# Side-chain preferences of a minibinder against bacterial CoA synthetase

The binding site on this bacterial CoA synthetase poses a problem of mixed chemistry. Leucines and aromatic rings, many on loops, lie among hydroxyl groups and charged side chains, so a binder must cover nonpolar surface while accommodating polar groups that would otherwise bond to water.

The target sequence, possibly one domain of the enzyme, is: MNYREARQQVVHKNKGARDKRTTLTEAVAMIRDGDHIAVGGLLYTRTPMGIIWEIIRQKKKDLTFYKTLLSFEGDWLFVSGAMRKAVTSWFSGGVTWGVSKIMRSYAERDPSTFEEWSLLGLSLRFRAGAMGIPCIPTKSMLGSDLETSAGLKRFQCPYSGEELLLVPAVNPDVAIIHAHVADMYGNAQIFGPPCMDGEIAKAANKVILTTEQLVDNEHIRDNPNTTTIPFFCVDAVIELPFGCYPHECYGVYEPAYTHLGEYGQGLLKAEDKTAFVQGYLEKYFYKPADFEDYLSLFGVKSLLETTRKGRIWRL

The starting minibinder, of 67 residues, is: GYERLYDFVREKGAEEAVEEVKSMLEKFRHESEELQAELLDMILIQYGLPVEDIRRAVEIFREEFNS

Backbone model:
Amino acid sequence: MNYREARQQVVHKNKGARDKRTTLTEAVAMIRDGDHIAVGGLLYTRTPMGIIWEIIRQKKKDLTFYKTLLSFEGDWLFVSGAMRKAVTSWFSGGVTWGVSKIMRSYAERDPSTFEEWSLLGLSLRFRAGAMGIPCIPTKSMLGSDLETSAGLKRFQCPYSGEELLLVPAVNPDVAIIHAHVADMYGNAQIFGPPCMDGEIAKAANKVILTTEQLVDNEHIRDNPNTTTIPFFCVDAVIELPFGCYPHECYGVYEPAYTHLGEYGQGLLKAEDKTAFVQGYLEKYFYKPADFEDYLSLFGVKSLLETTRKGRIWRL
Amino acid sequence: GYERLYDFVREKGAEEAVEEVKSMLEKFRHESEELQAELLDMILIQYGLPVEDIRRAVEIFREEFNS
């Protein structure tokens, strides 16, 4: 979506107060190959894994993902062919280290697969997108490597005389978000760290929302100050308990450390790391019939263990 | 410094991870304790430490962050 189209959409955004409940399959069918996808949460917390799981299963391709910090889903998105490009702040670009050996190999083979931003820089892009403005001026990042690598433009402030750096907006085609609770209209509440989810929902053309628990609108109205995403931003709502698994939903369940550790060890030991990840995708993404079957592969004890260690709130 | 953290990570057989942990803590030094702890988690998972050692490493990190 180009800037001018996105600006008009943001300024006049109103999805209506209709019943938006749907299936994961129908919601993800709205994503087109080549789309720019903003991802809610940060690192482990509230990764919309169920939506990503379905994106991979529907064989979407050539997608650009915007997430402030990528985690294990980056491996799965790259190796499946779903992701062509990651826009993120965690990539050590550097000499030795990044979030994963898979993602590092993609960046080294073809640098165009990654566009690195500072955490602040990417957050400012989402904020500008949510406000419907073309860019945000900032004093931070002046003279930084990011200024050069991203080709950021300088601007002399007519009010203060200061030289500022312009950070361009992003208006994604689709935002994918997981919330703690939502109603059928798409009002969503996020407990704990809200990350950039509110900004992403406002900036994007379409918003797909999964939630741990559907609630009545009265429940939403009883705690209005906790509503992070208003209904008029949202296109689809899916109730999906454990929708972040094997990542975390803060305050409800922790990351599946044992499973992720086994994945990390297996990847470390594998001589053909791409084949290892392809085997993982076959077992956990392509073979299960639906998301319940996916969760069943881990076993009830494993799921319950994450809730015993991670649960702070009753939803 | 995080010398206790680095010694612990090295002792648990993840010596190669020590430089990545140092690099991460330098890069994200201005971010919240919570975010830095999560990044430490993820690095150590990728180097295959057992969960109990990862949790202990995070405890040491938090002690040194707050000292």
């Amino acid at each position: 979506m180009n800037y001018r189209e996105a600006r008009q959409q943001v300024v006049h955004k109103n999805k209506g107060a209709r019943d938006k409940r749907t299936t994961l399959t129908e919601a993800v069918a709205m994503i087109r190959d080549g789309d720019h996808i903003a991802v809610g949460g940060l690192l482990y917390t509230r990764t919309p894994m169920g939506i990503i799981w379905e994106i991979i299963r529907q064989k979407k391709k050539d997608l650009t993902f915007y997430k402030t910090l990528l985690s294990f889903e980056g491996d799965w998105l790259f190796v499946s062919g779903a992701m062509r490009k990651a826009v993120t702040s965690w990539f050590s670009g550097g000499v030795t280290w990044g979030v994963s050996k898979i993602m590092r190999s993609y960046a080294e083979r073809d640098p165009s697969t990654f566009e690195e931003w500072s955490l602040l820089g990417l957050s400012l892009r989402f904020r500008a997108g949510a406000m419907g403005i073309p860019c945000i001026p900032t004093k931070s990042m002046l003279g930084s490597d990011l200024e050069t690598s991203a080709g950021l433009k300088r601007f002399q402030c007519p009010y203060s005389g200061e030289e500022l750096l312009l950070v361009p907006a992003v208006n994604p085609d689709v935002a994918i978000i997981h919330a703690h609770v939502a109603d059928m209209y798409g009002n969503a509440q996020i407990f704990g760290p809200p990350c950039m989810d509110g900004e992403i929902a406002k900036a994007a053309n379409k918003v797909i929302l999964t939630t741990e628990q559907l609630v009545d609108n009265e429940h939403i109205r009883d705690n209005p100050n906790t509503t992070t995403i208003p209904f008029f931003c949202v296109d689809a709502v899916i109730e999906l308990p454990f929708g972040c698994y094997p990542h975390e939903c803060y305050g409800v369940y922790e990351p599946a450390y044992t499973h992720l550790g086994e994945y990390g060890q297996g990847l470390l030991k594998a001589e053909d790391k791409t084949a290892f990840v392809q085997g993982y995708l076959e077992k956990y993404f392509y073979k299960p019939a639906d998301f319940e079957d996916y969760l069943s592969l881990f076993g009830v004890k494993s799921l319950l263990e994450t809730t015993r260690k991670g649960r702070i709130w009753r939803l | 410094g995080y010398e206790r953290l680095y010694d612990f990570v090295r002792e648990k057989g993840a010596e190669e991870a020590v430089e990545e942990v140092k690099s991460m803590l330098e890069k994200f030094r201005h971010e919240s304790e919570e975010l830095q702890a999560e990044l430490l988690d993820m690095i150590l998972i990728q180097y295959g430490l057992p969960v109990e050692d990862i949790r202990r490493a995070v405890e040491i990190f938090r002690e040194e962050f707050n000292s």

None of these binders has been made or assayed, and all structures and binding effects are predictions. Each mutant is compared with the parent sequence, meaning the best design up to that point.

## 1. D41E

With D41E, in the binder's third helix, predicted affinity increases greatly. Asp41 lies against target Tyr44 and Tyr257 and hydrogen-bonds to the latter, whereas the longer Glu41 both touches and bonds to Tyr44 alone. Elsewhere, a backbone hydrogen bond to target Gln265 passes from binder Gly48 to Tyr47. The extra reach may suit these surroundings, and the swap is carried forward.

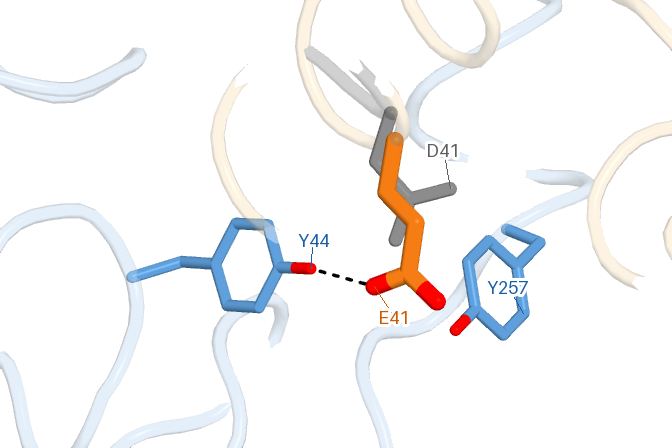
D41E beside target Tyr44 and Tyr257, with the old side chain gray, the new one orange and target residues blue. In every panel, a dashed line is a polar contact in that particular model; only those that persist from model to model count as bonds in the text.

## 2. S23P

The S23P swap leaves predicted affinity about the same. Ser23, in the binder's second helix, only grazes target Val95, and proline makes no lasting contact. Proline often disrupts helices, but no clear cost appears here. The parent sequence is kept.

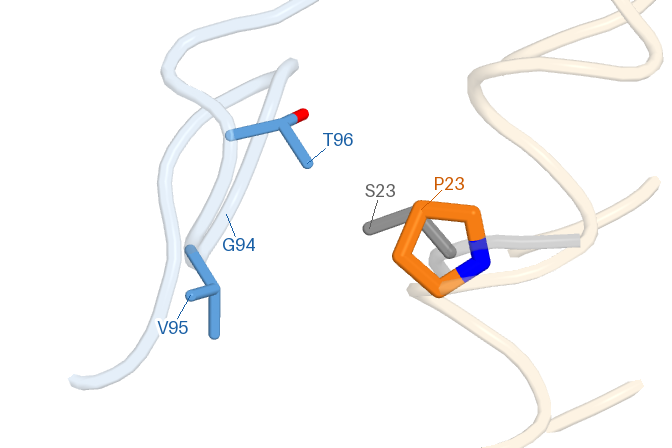
S23P near target Gly94, Val95 and Thr96.

## 3. E31W, I45S and V51F

Combining E31W, I45S and V51F puts the mutant far behind in the prediction. In the parent sequence, loop residue Glu31 rests on target Leu119, Ile45 of the third helix on Phe72, Tyr257 and Leu260, and Val51 of the fourth on Tyr257. The mutant cannot be placed reliably on the target. Serine plausibly gives up nonpolar packing, though either new aromatic ring could also interfere.

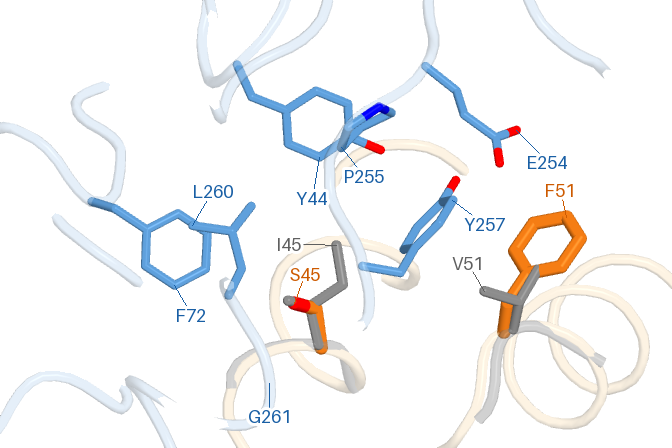
I45S and V51F overlaid on the parent's pose, near target Phe72, Tyr257 and Leu260.

## 4. K27M, E41F and M42V

Together, K27M, E41F and M42V are expected to hurt binding severely. Binder Lys27 normally forms a salt bridge with target Glu116 and bonds to the Ser89 backbone, while Glu41 bonds to target Tyr44 and Met42 lies against Leu43, Tyr44, Ser71 and Phe72. No dependable binding geometry emerges for the mutant. The loss of two polar anchors is a possible cause, but the swaps cannot be separated.

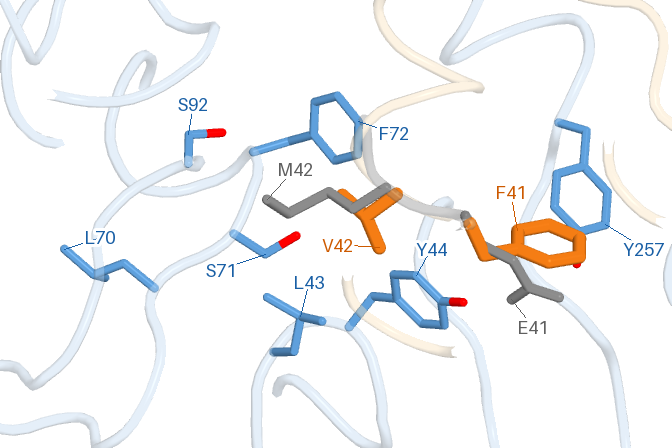
M42V and E41F overlaid on the parent's pose, near target Leu43, Tyr44, Ser71 and Phe72.

## 5. E34W, E38L and M42N

The modelled interface improves with E34W, E38L and M42N, all in the third helix. Glu34 has no stable partner, whereas Trp34 reaches target Thr45 and Pro193. Leu38 gives up a hydrogen bond to target Thr45, but covers Leu43 as well as Tyr44 and removes a negative charge near Glu248. Asn42 stays against target Leu43 and Tyr44, loses Phe72 and hydrogen-bonds to Ser71. Added packing, reduced repulsion and the new bond may each contribute. All three swaps enter the parent sequence.

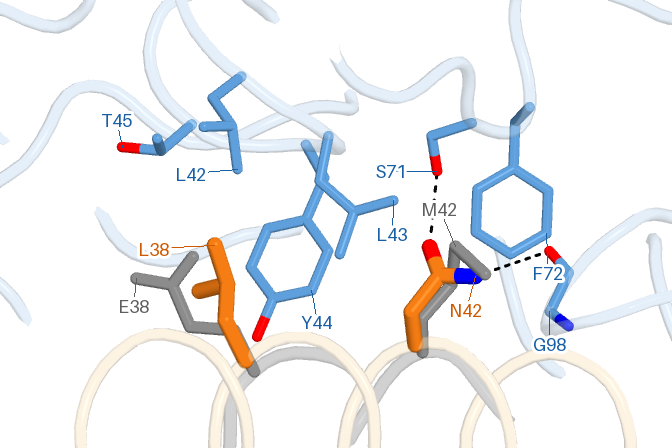
M42N and E38L with target Leu43, Tyr44, Thr45 and Ser71.

## 6. E41K

Predicted affinity decreases sharply with E41K. In the current parent sequence, Glu41 hydrogen-bonds to both target Tyr44 and Tyr257; lysine merely leans on Tyr44. The tyrosine hydroxyls probably favor an acceptor, a role that lysine's ammonium group cannot fill.

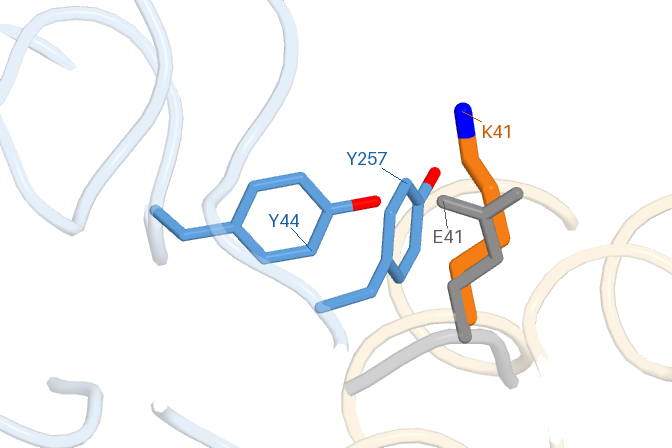
E41K with target Tyr44 and Tyr257.

## 7. S23P, E41K and N42D

The mutant carrying S23P, E41K and N42D is far inferior by the score. Pro23 stays clear of the target, but the binder shifts: Lys41 pairs with target Glu248 and loses both tyrosine hydrogen bonds, and Asp42 bonds to target Tyr44 instead of Ser71. Binder Ile45 also leaves target Phe72. The new salt bridge apparently cannot repay these losses.

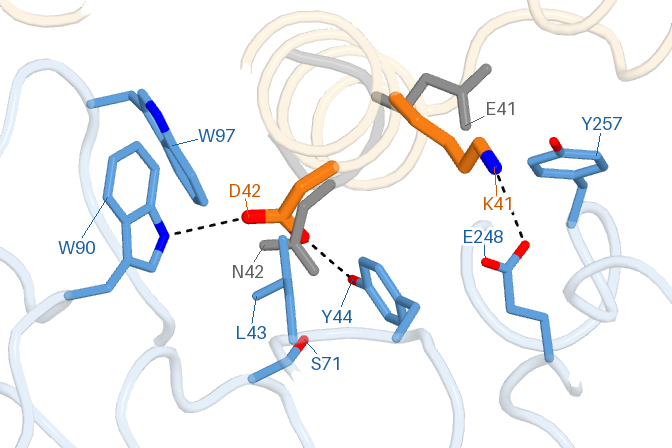
N42D and E41K among target Tyr44, Ser71, Glu248 and Tyr257.

## 8. A14N

A14N makes no appreciable difference to the prediction. Neither residue at this binder loop position holds a target contact. Elsewhere, binder Glu16 gains a salt bridge to target Lys101 and binder Leu39 loses touch with target Leu69. The swap is not retained.

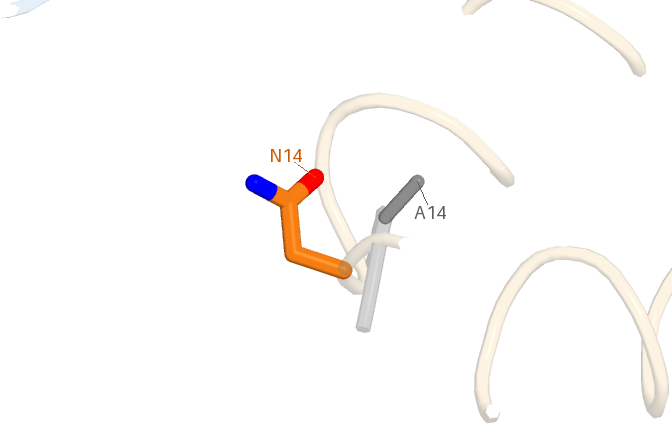
A14N, with no target residue close enough to be drawn.

## 9. I45K

With I45K, the modelled interface deteriorates badly. Ile45 occupies the patch formed by target Phe72, Tyr257 and Leu260, and the lysine mutant has no trustworthy placement. Burying a charge among these side chains is the likely penalty.

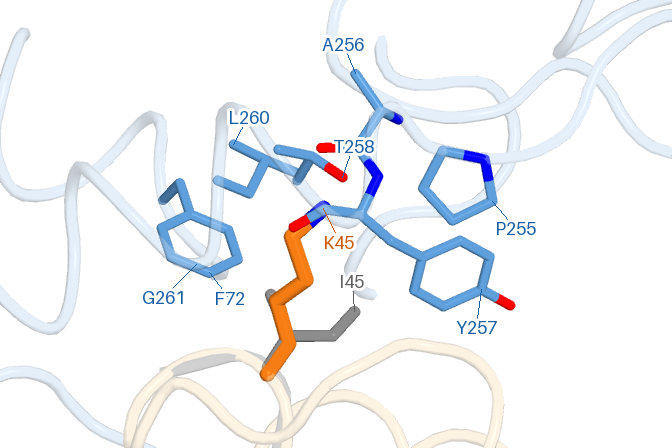
I45K overlaid on the parent's pose, near target Phe72, Tyr257 and Leu260.

## 10. N42L

N42L comes out far behind in the prediction. Leucine touches target Tyr44 and Phe72 but gives up Leu43 and the Ser71 hydrogen bond, while binder Lys27 loses its bond to target Ser89. Since leucine and asparagine are similar in size, polarity probably matters. Shape may matter too, as the unbranched methionine serves in earlier designs without bonding to Ser71.

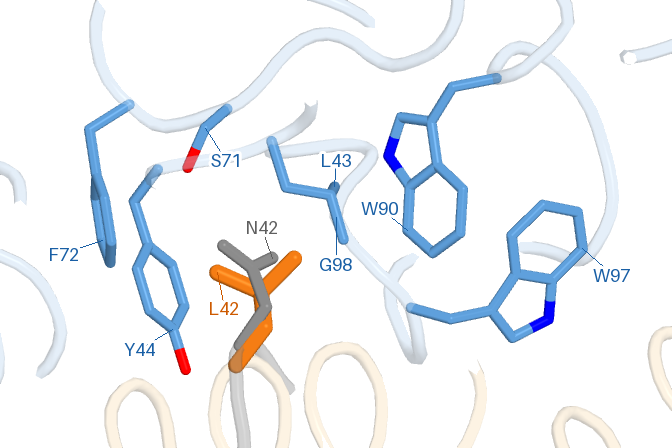
N42L among target Leu43, Tyr44, Ser71 and Phe72.

## 11. E41M, I43S and R55N

A large decrease in predicted affinity follows E41M, I43S and R55N. These swaps remove the carboxylate that bonds both target tyrosines and the arginine that pairs with target Glu254; binder Ile43 has no persistent target contact to lose. The mutant's position on the target is uncertain, and no single swap can be blamed.

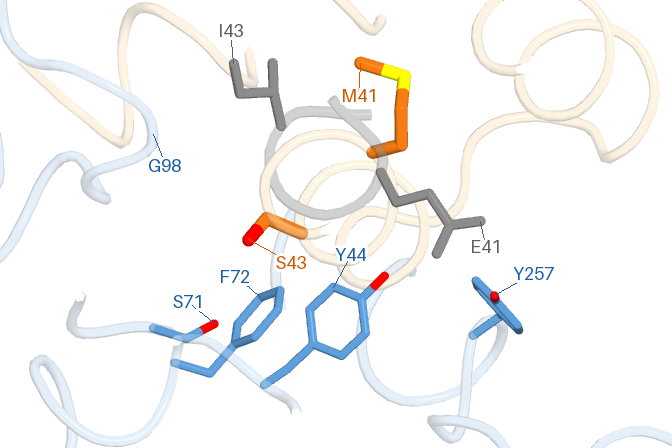
E41M and I43S overlaid on the parent's pose, near target Tyr44, Phe72 and Tyr257.

## 12. I45D

I45D is expected to hurt binding greatly. A short carboxylate replaces the hydrocarbon lying against target Phe72, Tyr257 and Leu260, and no reliable complex is modelled. Both signs of charge fare poorly here, which suggests that the patch needs a nonpolar partner.

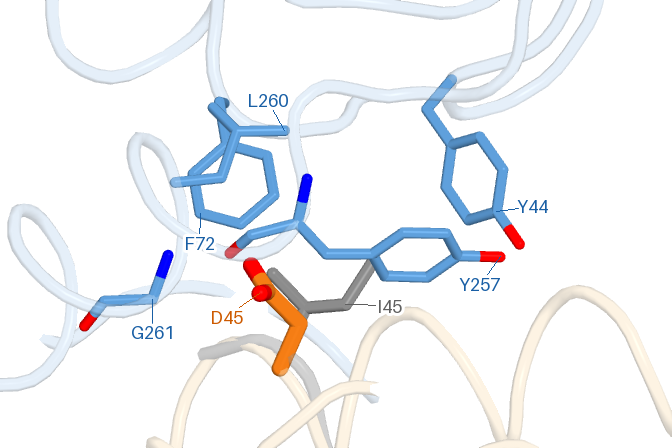
I45D overlaid on the parent's pose, near target Phe72, Tyr257 and Leu260.

## 13. L38V, N42Y and G48H

The combination of L38V, N42Y and G48H is much inferior by the score. Val38 still meets target Leu43 and Tyr44, Tyr42 adds Phe72 but no longer bonds to Ser71, and His48, in a binder loop, gains hydrogen bonds to target Gly261 and Gln265. Binder Lys27, however, loses both polar partners. The lost interactions may outweigh the added ones.

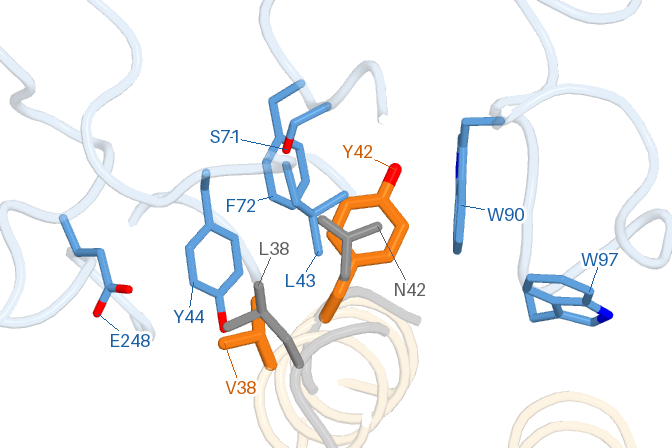
N42Y and L38V among target Leu43, Tyr44, Ser71 and Phe72.

## 14. E20A, E41K and R55K

Predicted affinity decreases with E20A, E41K and R55K. Lys41 again lacks the tyrosine hydrogen bonds. Ala20 settles against target Trp97, and Lys55 keeps the salt bridge to target Glu254 without the close approach to Lys309. The setback is smaller than for E41K alone, so one or both companion swaps may partly compensate.

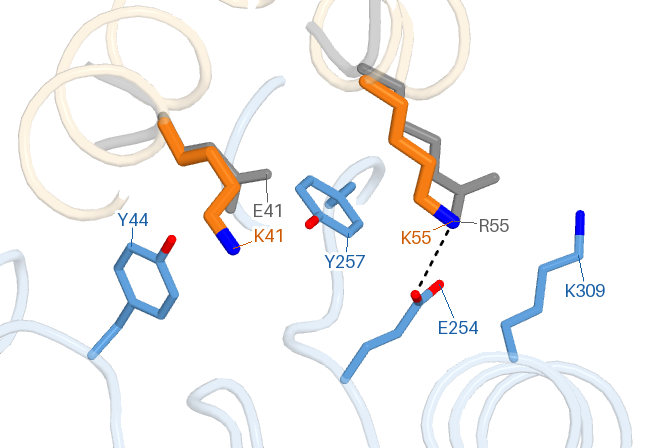
E41K and R55K with target Tyr44, Glu254, Tyr257 and Lys309.

## 15. E41D

E41D comes out ahead in the prediction and is retained. Aspartate preserves the packing and hydrogen bonds with target Tyr44 and Tyr257, and binder Ile45 gains contact with Tyr44. This reverses the preference seen in the first mutant. Perhaps the shorter acid allows a closer fit once binder positions 34, 38 and 42 have changed.

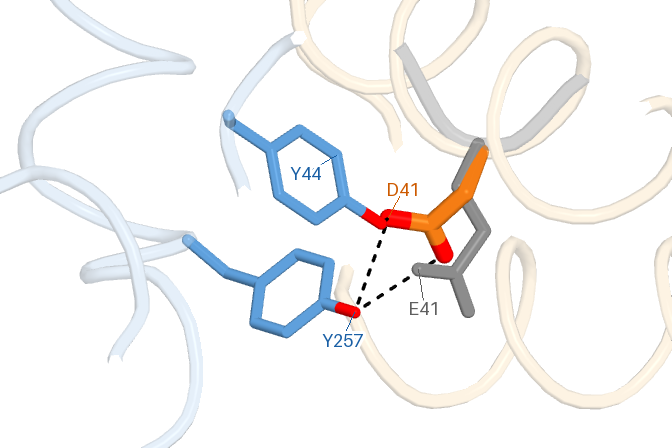
E41D with target Tyr44 and Tyr257.

## What the target favors

The best design overall differs from the start by E34W, E38L and M42N. It is far superior by the score, and its interface is modelled with confidence.

Its sequence is: GYERLYDFVREKGAEEAVEEVKSMLEKFRHESEWLQALLLDNILIQYGLPVEDIRRAVEIFREEFNS

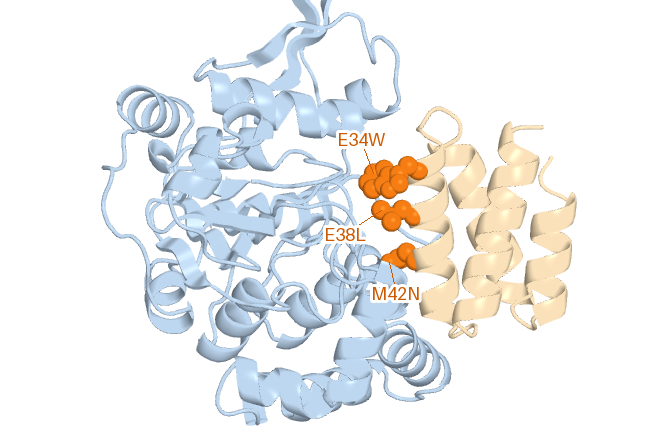
The final complex, with the target pale blue, the binder pale orange and side chains that differ from the start as orange spheres.

The predictions favor a third helix that combines nonpolar packing with well-placed hydrogen bonds. Single swaps give the clearest support to a nonpolar Ile45 against target Phe72, Tyr257 and Leu260, an acid at binder position 41 facing target Tyr44 and Tyr257, and a compact, polar Asn42 beside target Ser71. The better length for the acid appears to depend on its neighbors.

Binder Trp34 and Leu38 extend the nonpolar face, although their predicted benefit is seen only jointly with Asn42. On the flanks, binder Lys27 and Arg55 supply positive charges for target Glu116 and Glu254. The predictions disfavor either charge at binder position 45, lysine at 41 and leucine at 42, and they do not reward mutants that add contacts while giving up the established hydrogen bonds at positions 41 and 42.